# Reviewing an antibody interface with the flagellum-specific ATP synthase

The target was the flagellum-specific ATP synthase of Escherichia, and the sequence used may represent a single domain of it. The site combined helical surfaces with a short loop, and the binder was an antibody Fv.

Target sequence: MTALISEQHYARVRTFKQLLSSFQRNRDLVSVGAYAKGSDPMLDKAIALWPQLEGYLQQGIFERADWEASLQGLERIFPTVS

Starting Fv: VH: QVQLVQSGAEVKKPGESVKVSCKASGYNITFLGIHWVRQAPGQGLEWMGWIDPDNGKTQYNEKFKGRVTITADKSTSTAYMELSSLRSEDTAVYYCARQLQGLDYWGQGTTVTVSS VL: DIQMTQSPSSLSASVGDRVTITCKASQNVKDQLAWYQQKPGKAPKLLISSADTLHSGVPSRFSGSGSGTDFTLTISSLQPEDFATYFCQQSRSKLTTFGQGTKVEIK

Folding the sequences together gives this model.
Amino acid sequence: MTALISEQHYARVRTFKQLLSSFQRNRDLVSVGAYAKGSDPMLDKAIALWPQLEGYLQQGIFERADWEASLQGLERIFPTVS
Amino acid sequence: QVQLVQSGAEVKKPGESVKVSCKASGYNITFLGIHWVRQAPGQGLEWMGWIDPDNGKTQYNEKFKGRVTITADKSTSTAYMELSSLRSEDTAVYYCARQLQGLDYWGQGTTVTVSS
Amino acid sequence: DIQMTQSPSSLSASVGDRVTITCKASQNVKDQLAWYQQKPGKAPKLLISSADTLHSGVPSRFSGSGSGTDFTLTISSLQPEDFATYFCQQSRSKLTTFGQGTKVEIK
């Protein structure tokens, strides 16, 4: 149980980091409004989830190393893990 | 939660400058660009320029011929727009707005009145 | 510069009517077009981005369509709170531009 929960948590953390990285690499296009929807599936997903990702970052939950709170926060963003 | 709060109304004389502030809260201002848009009484929306608050990169509408300067201070989460050599036709409401998929959050607007 | 022309400049309609507003770009803007609603004395509010993507919290009676140079905002059943001015905006180029606006009045 604990090992499975940890693996799901790490998978969610990995997904979160991938989406954030995609957004950060393309901030210039997004910031000016020049990004064309459909051009990059990862960026499309990051933009669609941006309110939730932004809320998570604003709360600082990820940086506090509180496993239980971090797990619950990421579960709300990513209810299913691939 | 995301909120852009602008400085109060200003009354100016021709030839003076005005500097309007836009304080962002509820998100990290360095993630998204801030645009400035004005609206003269009874008129449409006019784009003035934008800034990337992370690196200070800007772009301006040529109409203003170097009269506009947009800056940001990421330590105070505040963007600024300064318009110099004011004319009576610069009387307008000035808005700041955040860009994601369009301008999703707007400040409340700052009325600038230029009268002799 | 990409010029955005809205049509009509104003209209009057009754509650329950289907209302359409068009926006034409002078150049191909693909789907990089947004629609805003503005009520007197208020900041604009985002309705539609990317030509057809409804912004969070916007009623489903609003919809957008089109690509390239011709775009339409539709209100399927006009409500009293929809009395406002509507603007389109292209963001294909870094020198973004707005249409001149369409004022919708309820009879």

Structures and outcomes alike came from computation, and none was measured in an assay. The prefixes H: and L: mark the binder's heavy and light chains, numbered sequentially along each, and target residues have no prefix. Each mutant was made from, and compared with, the best design so far, called the template.

At the start, the heavy chain covered a hydrophobic patch of Phe23, Ile47, Trp50 and Leu57 and formed salt bridges to Arg27 and Glu54. The light chain lay along the loop from Gly33 to Lys37.

## Around Trp50, Arg27 and Glu54

Model output for H:Phe31→Tyr indicated severely impaired binding to the target. The phenylalanine, in CDR-H1, had rested against Trp50 and Leu57. Tyrosine adds only a hydroxyl to that ring, yet the mutant could not be placed reliably, leaving no contacts to explain the loss in this background.

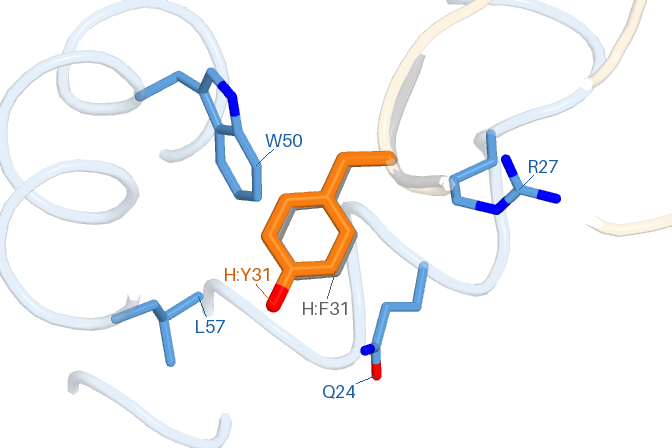
H:Phe31→Tyr, laid onto the earlier pose near Arg27, Trp50 and Leu57, with the old side chain gray, the new one orange and target residues blue. Here and below, any dashes link polar atoms that lie close in one sampled model; the text counts only contacts that most of the models share.

The binder with H:Asp54→Lys was predicted to bind more avidly than the template, and replaced it. In CDR-H2, a salt bridge to Arg27 gave way to a lysine lying against that arginine despite their like charges, and H:Trp50 gained contact with Ser31. Packing by the lysine's long aliphatic stem may have outweighed the repulsion, with H:Asp52 still there to balance Arg27.

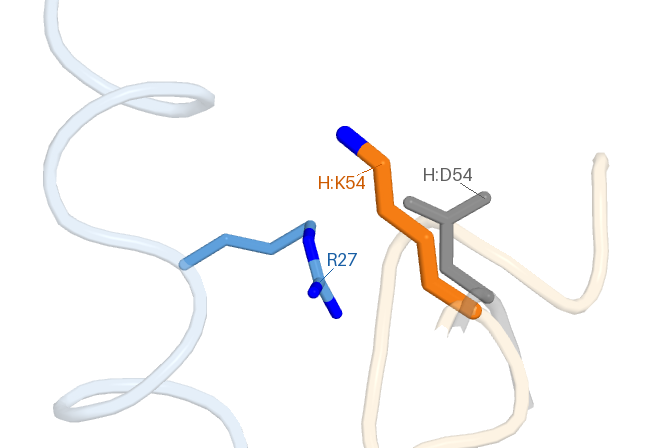
H:Asp54→Lys beside target Arg27.

With H:Arg98→Asn, the binder was expected to bind less tightly. The arginine, at the base of CDR-H3, had formed a salt bridge with Glu54, whereas the short, neutral asparagine made no lasting contact. H:Gln101 also left Ile47. New contacts from H:Val2 and H:Tyr27 to Trp50, and from the H:Asn28 backbone to Glu54, apparently did not compensate.

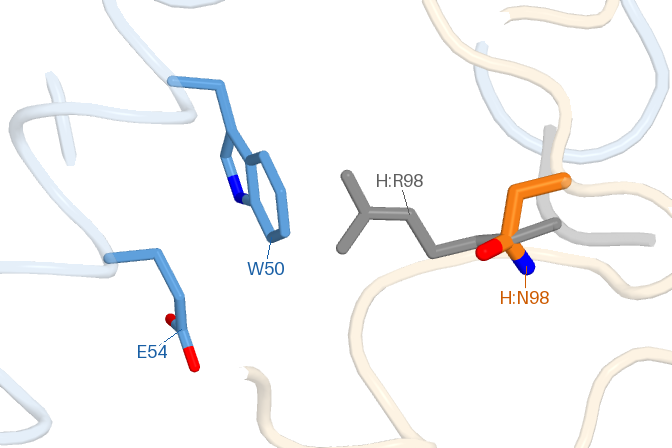
H:Arg98→Asn with target Trp50 and Glu54.

## The patch around Phe23

The H:Leu32→Val + H:Arg98→Gln + H:Gln99→Met mutant showed essentially unchanged predicted binding, and the template stayed. Valine only grazed Phe23, which leucine had packed against. Neither other new residue held the target, so the Glu54 salt bridge and the packing of position 99 on Ser31 and Gly33 disappeared. The pose shifted, however, and H:Phe31 traded Leu57 for Phe23, Ile47 and a backbone hydrogen bond to Arg27, which may have offset the losses.

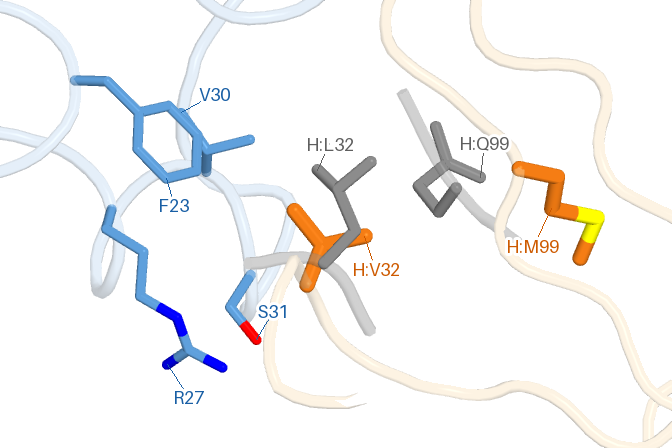
H:Leu32→Val and H:Gln99→Met near Phe23, Val30 and Ser31, with the old binder laid onto the new pose.

Modelled engagement of the target by the H:Leu100→Pro mutant waned sharply. The leucine had reached from CDR-H3 to Phe23, Ile47 and Trp50, and no credible complex emerged without it. Proline probably covered too little of this patch, and its ring may also have distorted the loop.

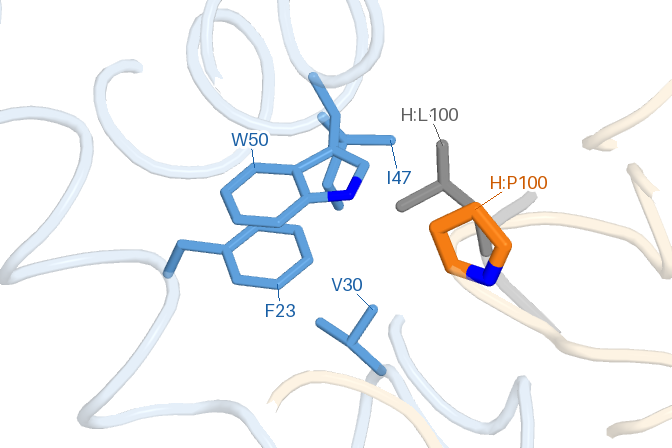
H:Leu100→Pro among Phe23, Val30, Ile47 and Trp50.

In this binder, H:Phe31→Ser + H:Leu100→Trp greatly reduced computed binding and left the pose uncertain. Both original residues had touched target Trp50. Serine removed an aromatic surface, while tryptophan may have crowded a space that suited leucine, but their effects could not be separated.

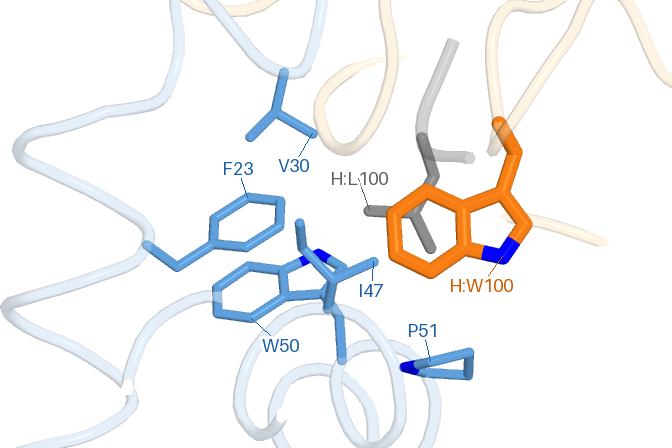
H:Leu100→Trp with Phe23, Ile47, Trp50 and Pro51.

For H:Leu32→Phe + H:Lys54→Asp + L:Gln32→His, the model indicated heavily impaired binding, without a dependable pose. The replaced residues had contacted Phe23, Arg27 and the Gly33–Ala36 stretch, respectively. Aspartate at H:54 had supported a pose in the starting design, so that reversal alone seemed an insufficient cause. A bulkier ring beside Phe23 was a plausible contributor.

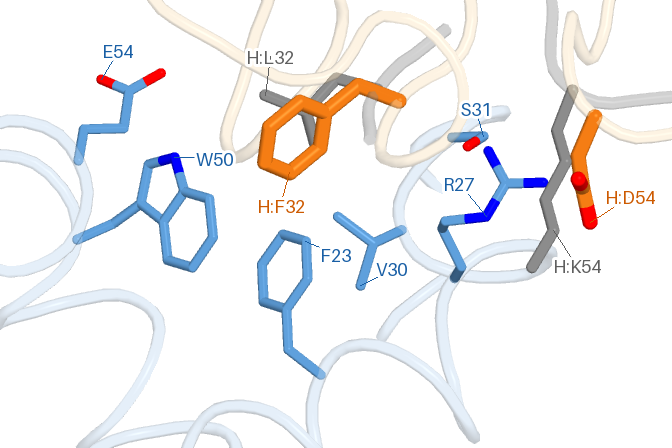
H:Leu32→Phe and H:Lys54→Asp with Phe23, Arg27, Ser31 and Trp50.

## The stretch from Ser31 to Lys37

The binder carrying H:Gln99→Ala + L:Ser91→His was predicted to bind about as avidly as the template, and was not adopted. Alanine touched Val32 in place of Ser31 and Gly33, while histidine in CDR-L3 preserved the serine's hydrogen bond to the Gly33 backbone. H:His35 and H:Trp50 lost their hold on Ser31, but H:Gly33 now bonded to its backbone and L:Gln32 reached that of Tyr35. The exchanges appeared to cancel.

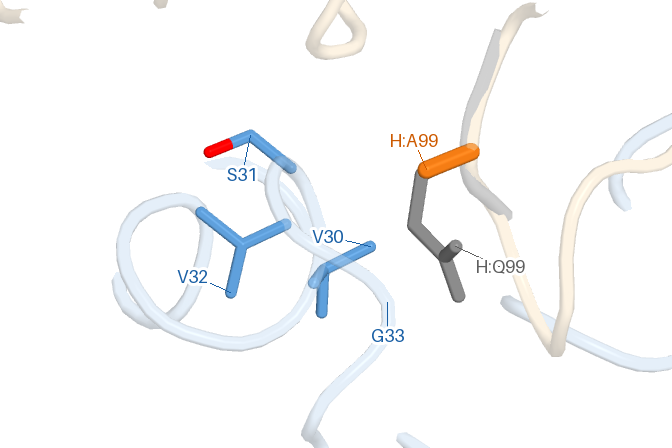
H:Gln99→Ala beside Val30, Ser31, Val32 and Gly33.

With H:Gln99→Thr + L:Ser50→Ile + L:Lys94→Val, weaker binding was expected. Threonine packed against Ser31 and Val32, isoleucine met Lys37 as serine had, and L:94 still only brushed Val32. Hydrogen bonds from H:Gly33 and H:His35 to Ser31, and from L:Thr53 to Lys37, were lost, and H:Asp52 approached the similarly charged Asp28. These costs seemed to exceed new bonds from H:Trp50 and L:Gln32 to the target backbone.

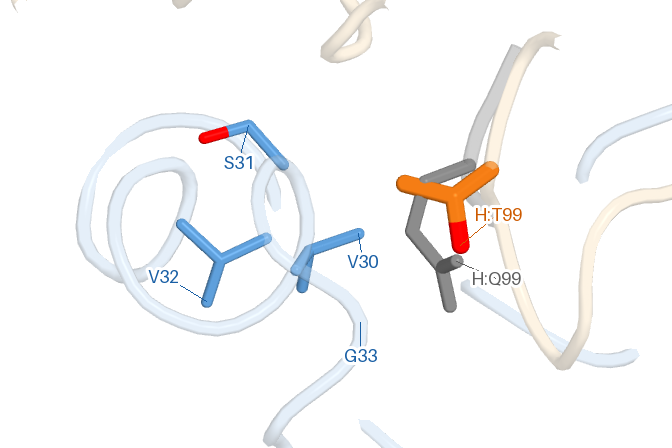
H:Gln99→Thr beside Ser31, Val32 and Gly33.

The H:Tyr27→Val + H:Leu32→Lys + H:Gln99→Tyr mutant showed drastically reduced predicted binding, and its placement was unresolved. It removed a ring lying against Glu54, put a charge where leucine had met Phe23, and added bulk next to Ser31 and Gly33. Any of these could have been responsible.

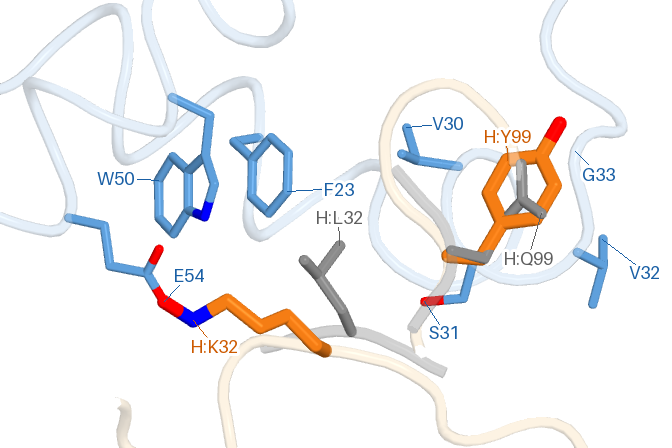
H:Gln99→Tyr and H:Leu32→Lys with Phe23, Ser31, Gly33 and Trp50.

Computed engagement by the L:Gln32→Gly mutant persisted almost unchanged, so the template was retained. This CDR-L1 glutamine had hydrogen-bonded to the backbone of Gly33 and Ala34 and touched Ala36, while glycine kept none of these contacts. They evidently added little on balance, perhaps because exposed polar groups bond equally well with water.

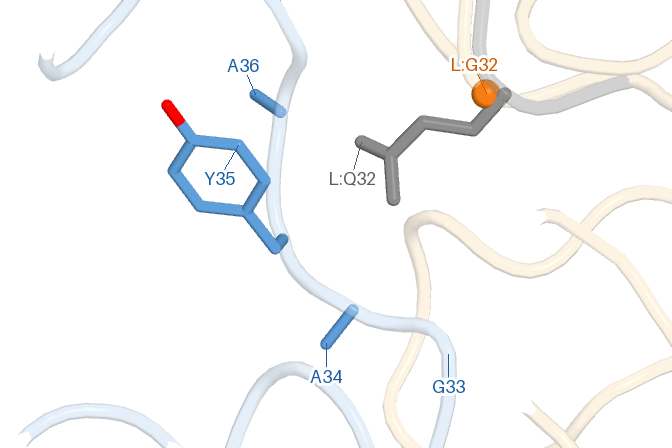
L:Gln32→Gly beside Gly33, Ala34, Tyr35 and Ala36.

## CDR-H1 and its partner loops

In this binder, H:Phe31→Tyr + L:Asp31→Glu + L:Gln32→Asn boosted predicted binding, and the mutant became the template. Tyrosine kept the contacts with Trp50 and Leu57 and added Glu54. The shorter asparagine gave up Ala36 but bonded to the backbone of Gly33, Ala34 and Tyr35, while L:31 remained at the fringe of Lys37. The same tyrosine had fared badly in the starting design, so its effect apparently depended on the light-chain mutations, H:Lys54 or both.

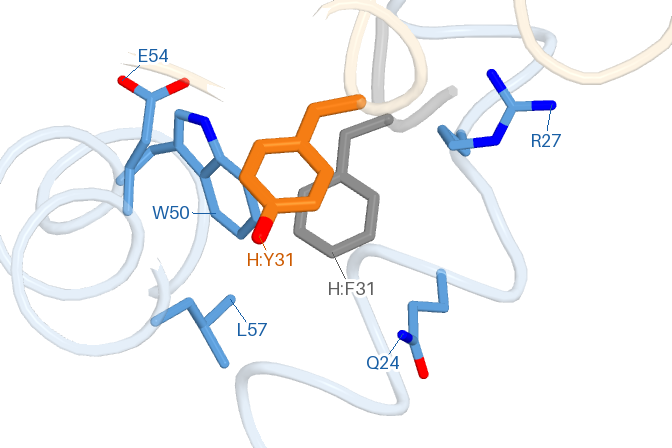
H:Phe31→Tyr with Arg27, Trp50, Glu54 and Leu57.

Model output for H:Gly33→Pro pointed to badly impaired binding, with no trustworthy pose. The glycine backbone had hydrogen-bonded to Ser31. Proline lacks an amide hydrogen and restricts backbone angles, either of which could have disrupted that contact.

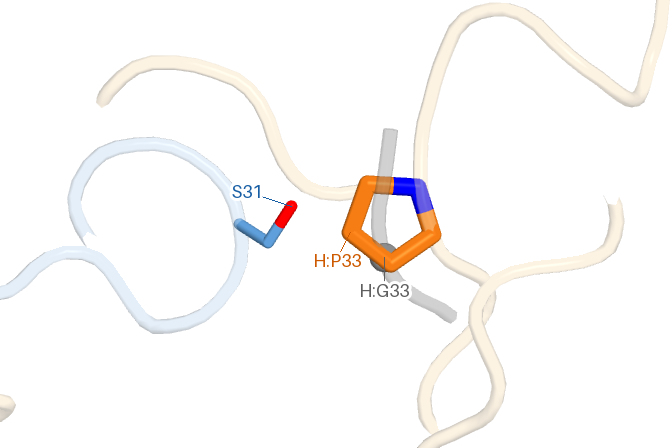
H:Gly33→Pro beside target Ser31.

The binder with H:Tyr31→Phe + L:Asn32→His was expected to bind less avidly than the template. Phenylalanine held Trp50 and Leu57 but lost Glu54. Histidine kept the bond to Gly33 and merely packed along Ala34 to Ala36, while H:His35 slipped from Val32 and H:Trp50 from Ser31. This supported the tyrosine and asparagine as a pair without showing which mattered more.

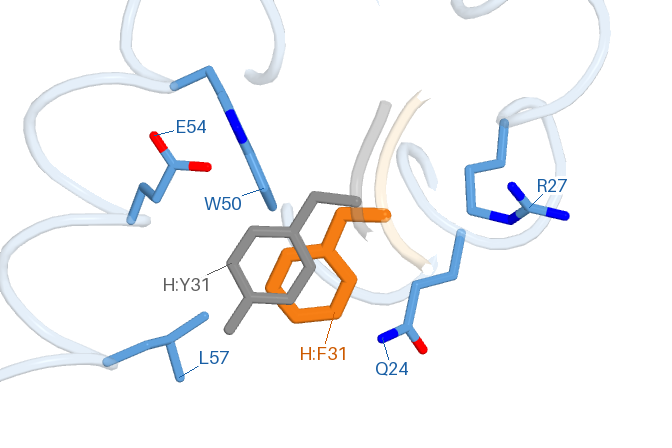
H:Tyr31→Phe with Arg27, Trp50, Glu54 and Leu57.

With H:Gly33→Tyr + H:Leu100→Ile, tighter binding was predicted, and both mutations were carried forward. Tyrosine preserved the backbone bond to Ser31, hydrogen-bonded to Asp28 and lay across Asp28, Ser31 and Val32. Isoleucine added Val30 to the leucine's hydrophobic partners. H:Leu32 reached Ser31, and H:Gln101 left Ile47 to touch Gly33 and pair with the Val30 backbone. Although H:His35 and H:Trp50 lost some packing, the broader coverage probably explained the joint gain.

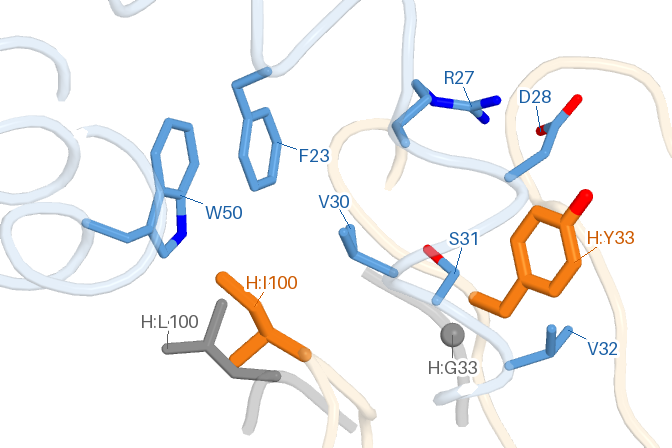
H:Leu100→Ile and H:Gly33→Tyr with Phe23, Asp28, Val30, Ser31 and Val32.

The H:Tyr33→Lys + L:Ser91→Asn mutant showed greatly reduced binding in the model. Lysine formed a salt bridge with Asp28 and kept the contacts with Ser31 and Val32, but asparagine lost the hydrogen bond to the Gly33 backbone, and H:Leu32 left Ser31. The missing ring or the missing bond may have mattered, though the contacts did not account for so large a drop.

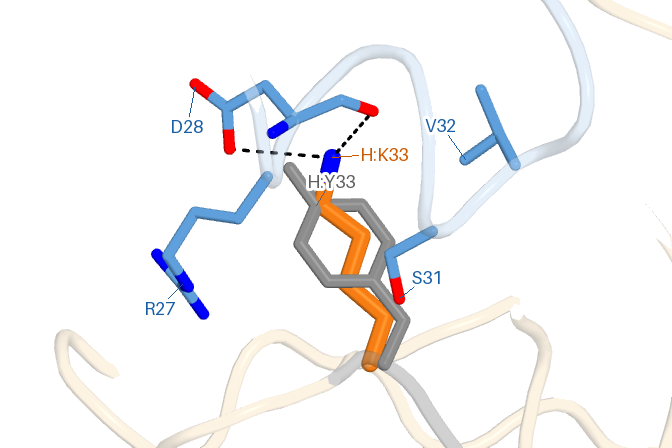
H:Tyr33→Lys with Arg27, Asp28, Ser31 and Val32.

Predicted engagement by the H:Gly26→Met + H:Leu32→Tyr + H:Ile100→Leu mutant fell steeply. Methionine, like glycine, hardly reached Gln58. Tyrosine left Phe23 and Ser31 to hydrogen-bond with Trp50 and Glu54, and leucine exchanged Val30 and Ile47 for Pro51. H:Arg98 and H:Tyr27 both lost Glu54, and H:Tyr31 lost Leu57. Since H:Leu100 had served in earlier templates, the larger residue at H:32 was the likeliest source of disruption.

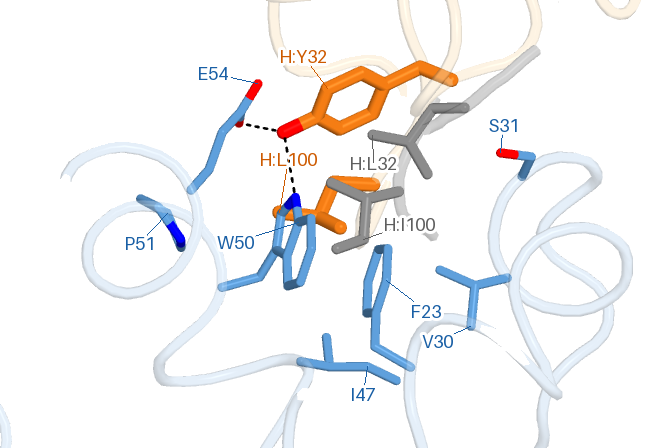
H:Ile100→Leu and H:Leu32→Tyr with Phe23, Ile47, Trp50, Pro51 and Glu54.

## The whole interface

The best design combined H:Phe31→Tyr + H:Gly33→Tyr + H:Asp54→Lys + H:Leu100→Ile + L:Asp31→Glu + L:Gln32→Asn. It was predicted to bind far better than the starting Fv, with a confidently modelled interface.

Final Fv: VH: QVQLVQSGAEVKKPGESVKVSCKASGYNITYLYIHWVRQAPGQGLEWMGWIDPKNGKTQYNEKFKGRVTITADKSTSTAYMELSSLRSEDTAVYYCARQIQGLDYWGQGTTVTVSS VL: DIQMTQSPSSLSASVGDRVTITCKASQNVKENLAWYQQKPGKAPKLLISSADTLHSGVPSRFSGSGSGTDFTLTISSLQPEDFATYFCQQSRSKLTTFGQGTKVEIK

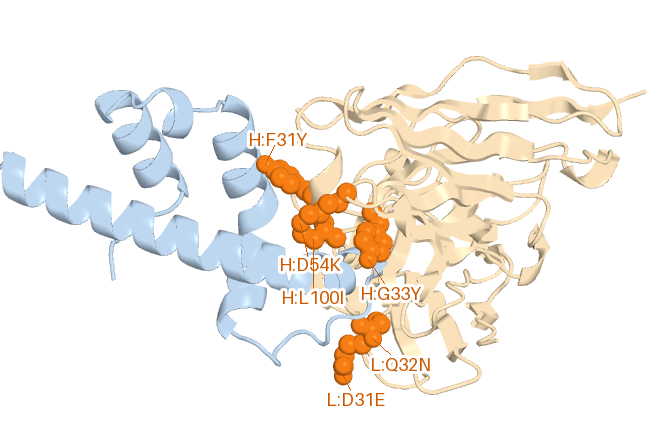
The final complex, with the target pale blue, the binder pale orange and the side chains that differ from the start as orange spheres.

On the hydrophobic patch, the predictions favored medium-sized aliphatic residues: isoleucine or leucine at H:100, and leucine at H:32 against Phe23. They favored an aromatic ring at H:31 over Trp50 and Leu57, with tyrosine succeeding only alongside other mutations. Tyrosine at H:33, introduced together with H:Ile100, covered Asp28 to Val32 while keeping the backbone bond to Ser31.

Around that core, the preferred arrangement paired H:Arg98 with Glu54, placed both H:Asp52 and H:Lys54 by Arg27, and met Lys37 with L:Asp52 and L:Thr53. Small polar side chains, L:Asn32 and L:Ser91, suited the loop's backbone, although glutamine at L:32 had been dispensable and histidine at L:91 was tolerated.

The predictions argued most clearly against proline at H:33 or H:100. With less certainty, because other mutations came with them, they also disfavored aromatic or charged residues at H:32, and serine at H:31 combined with tryptophan at H:100. Charge pairing alone was a poor guide: trading away a salt bridge at H:54 helped in the model, while a mutant that gained one at H:33 fared much worse.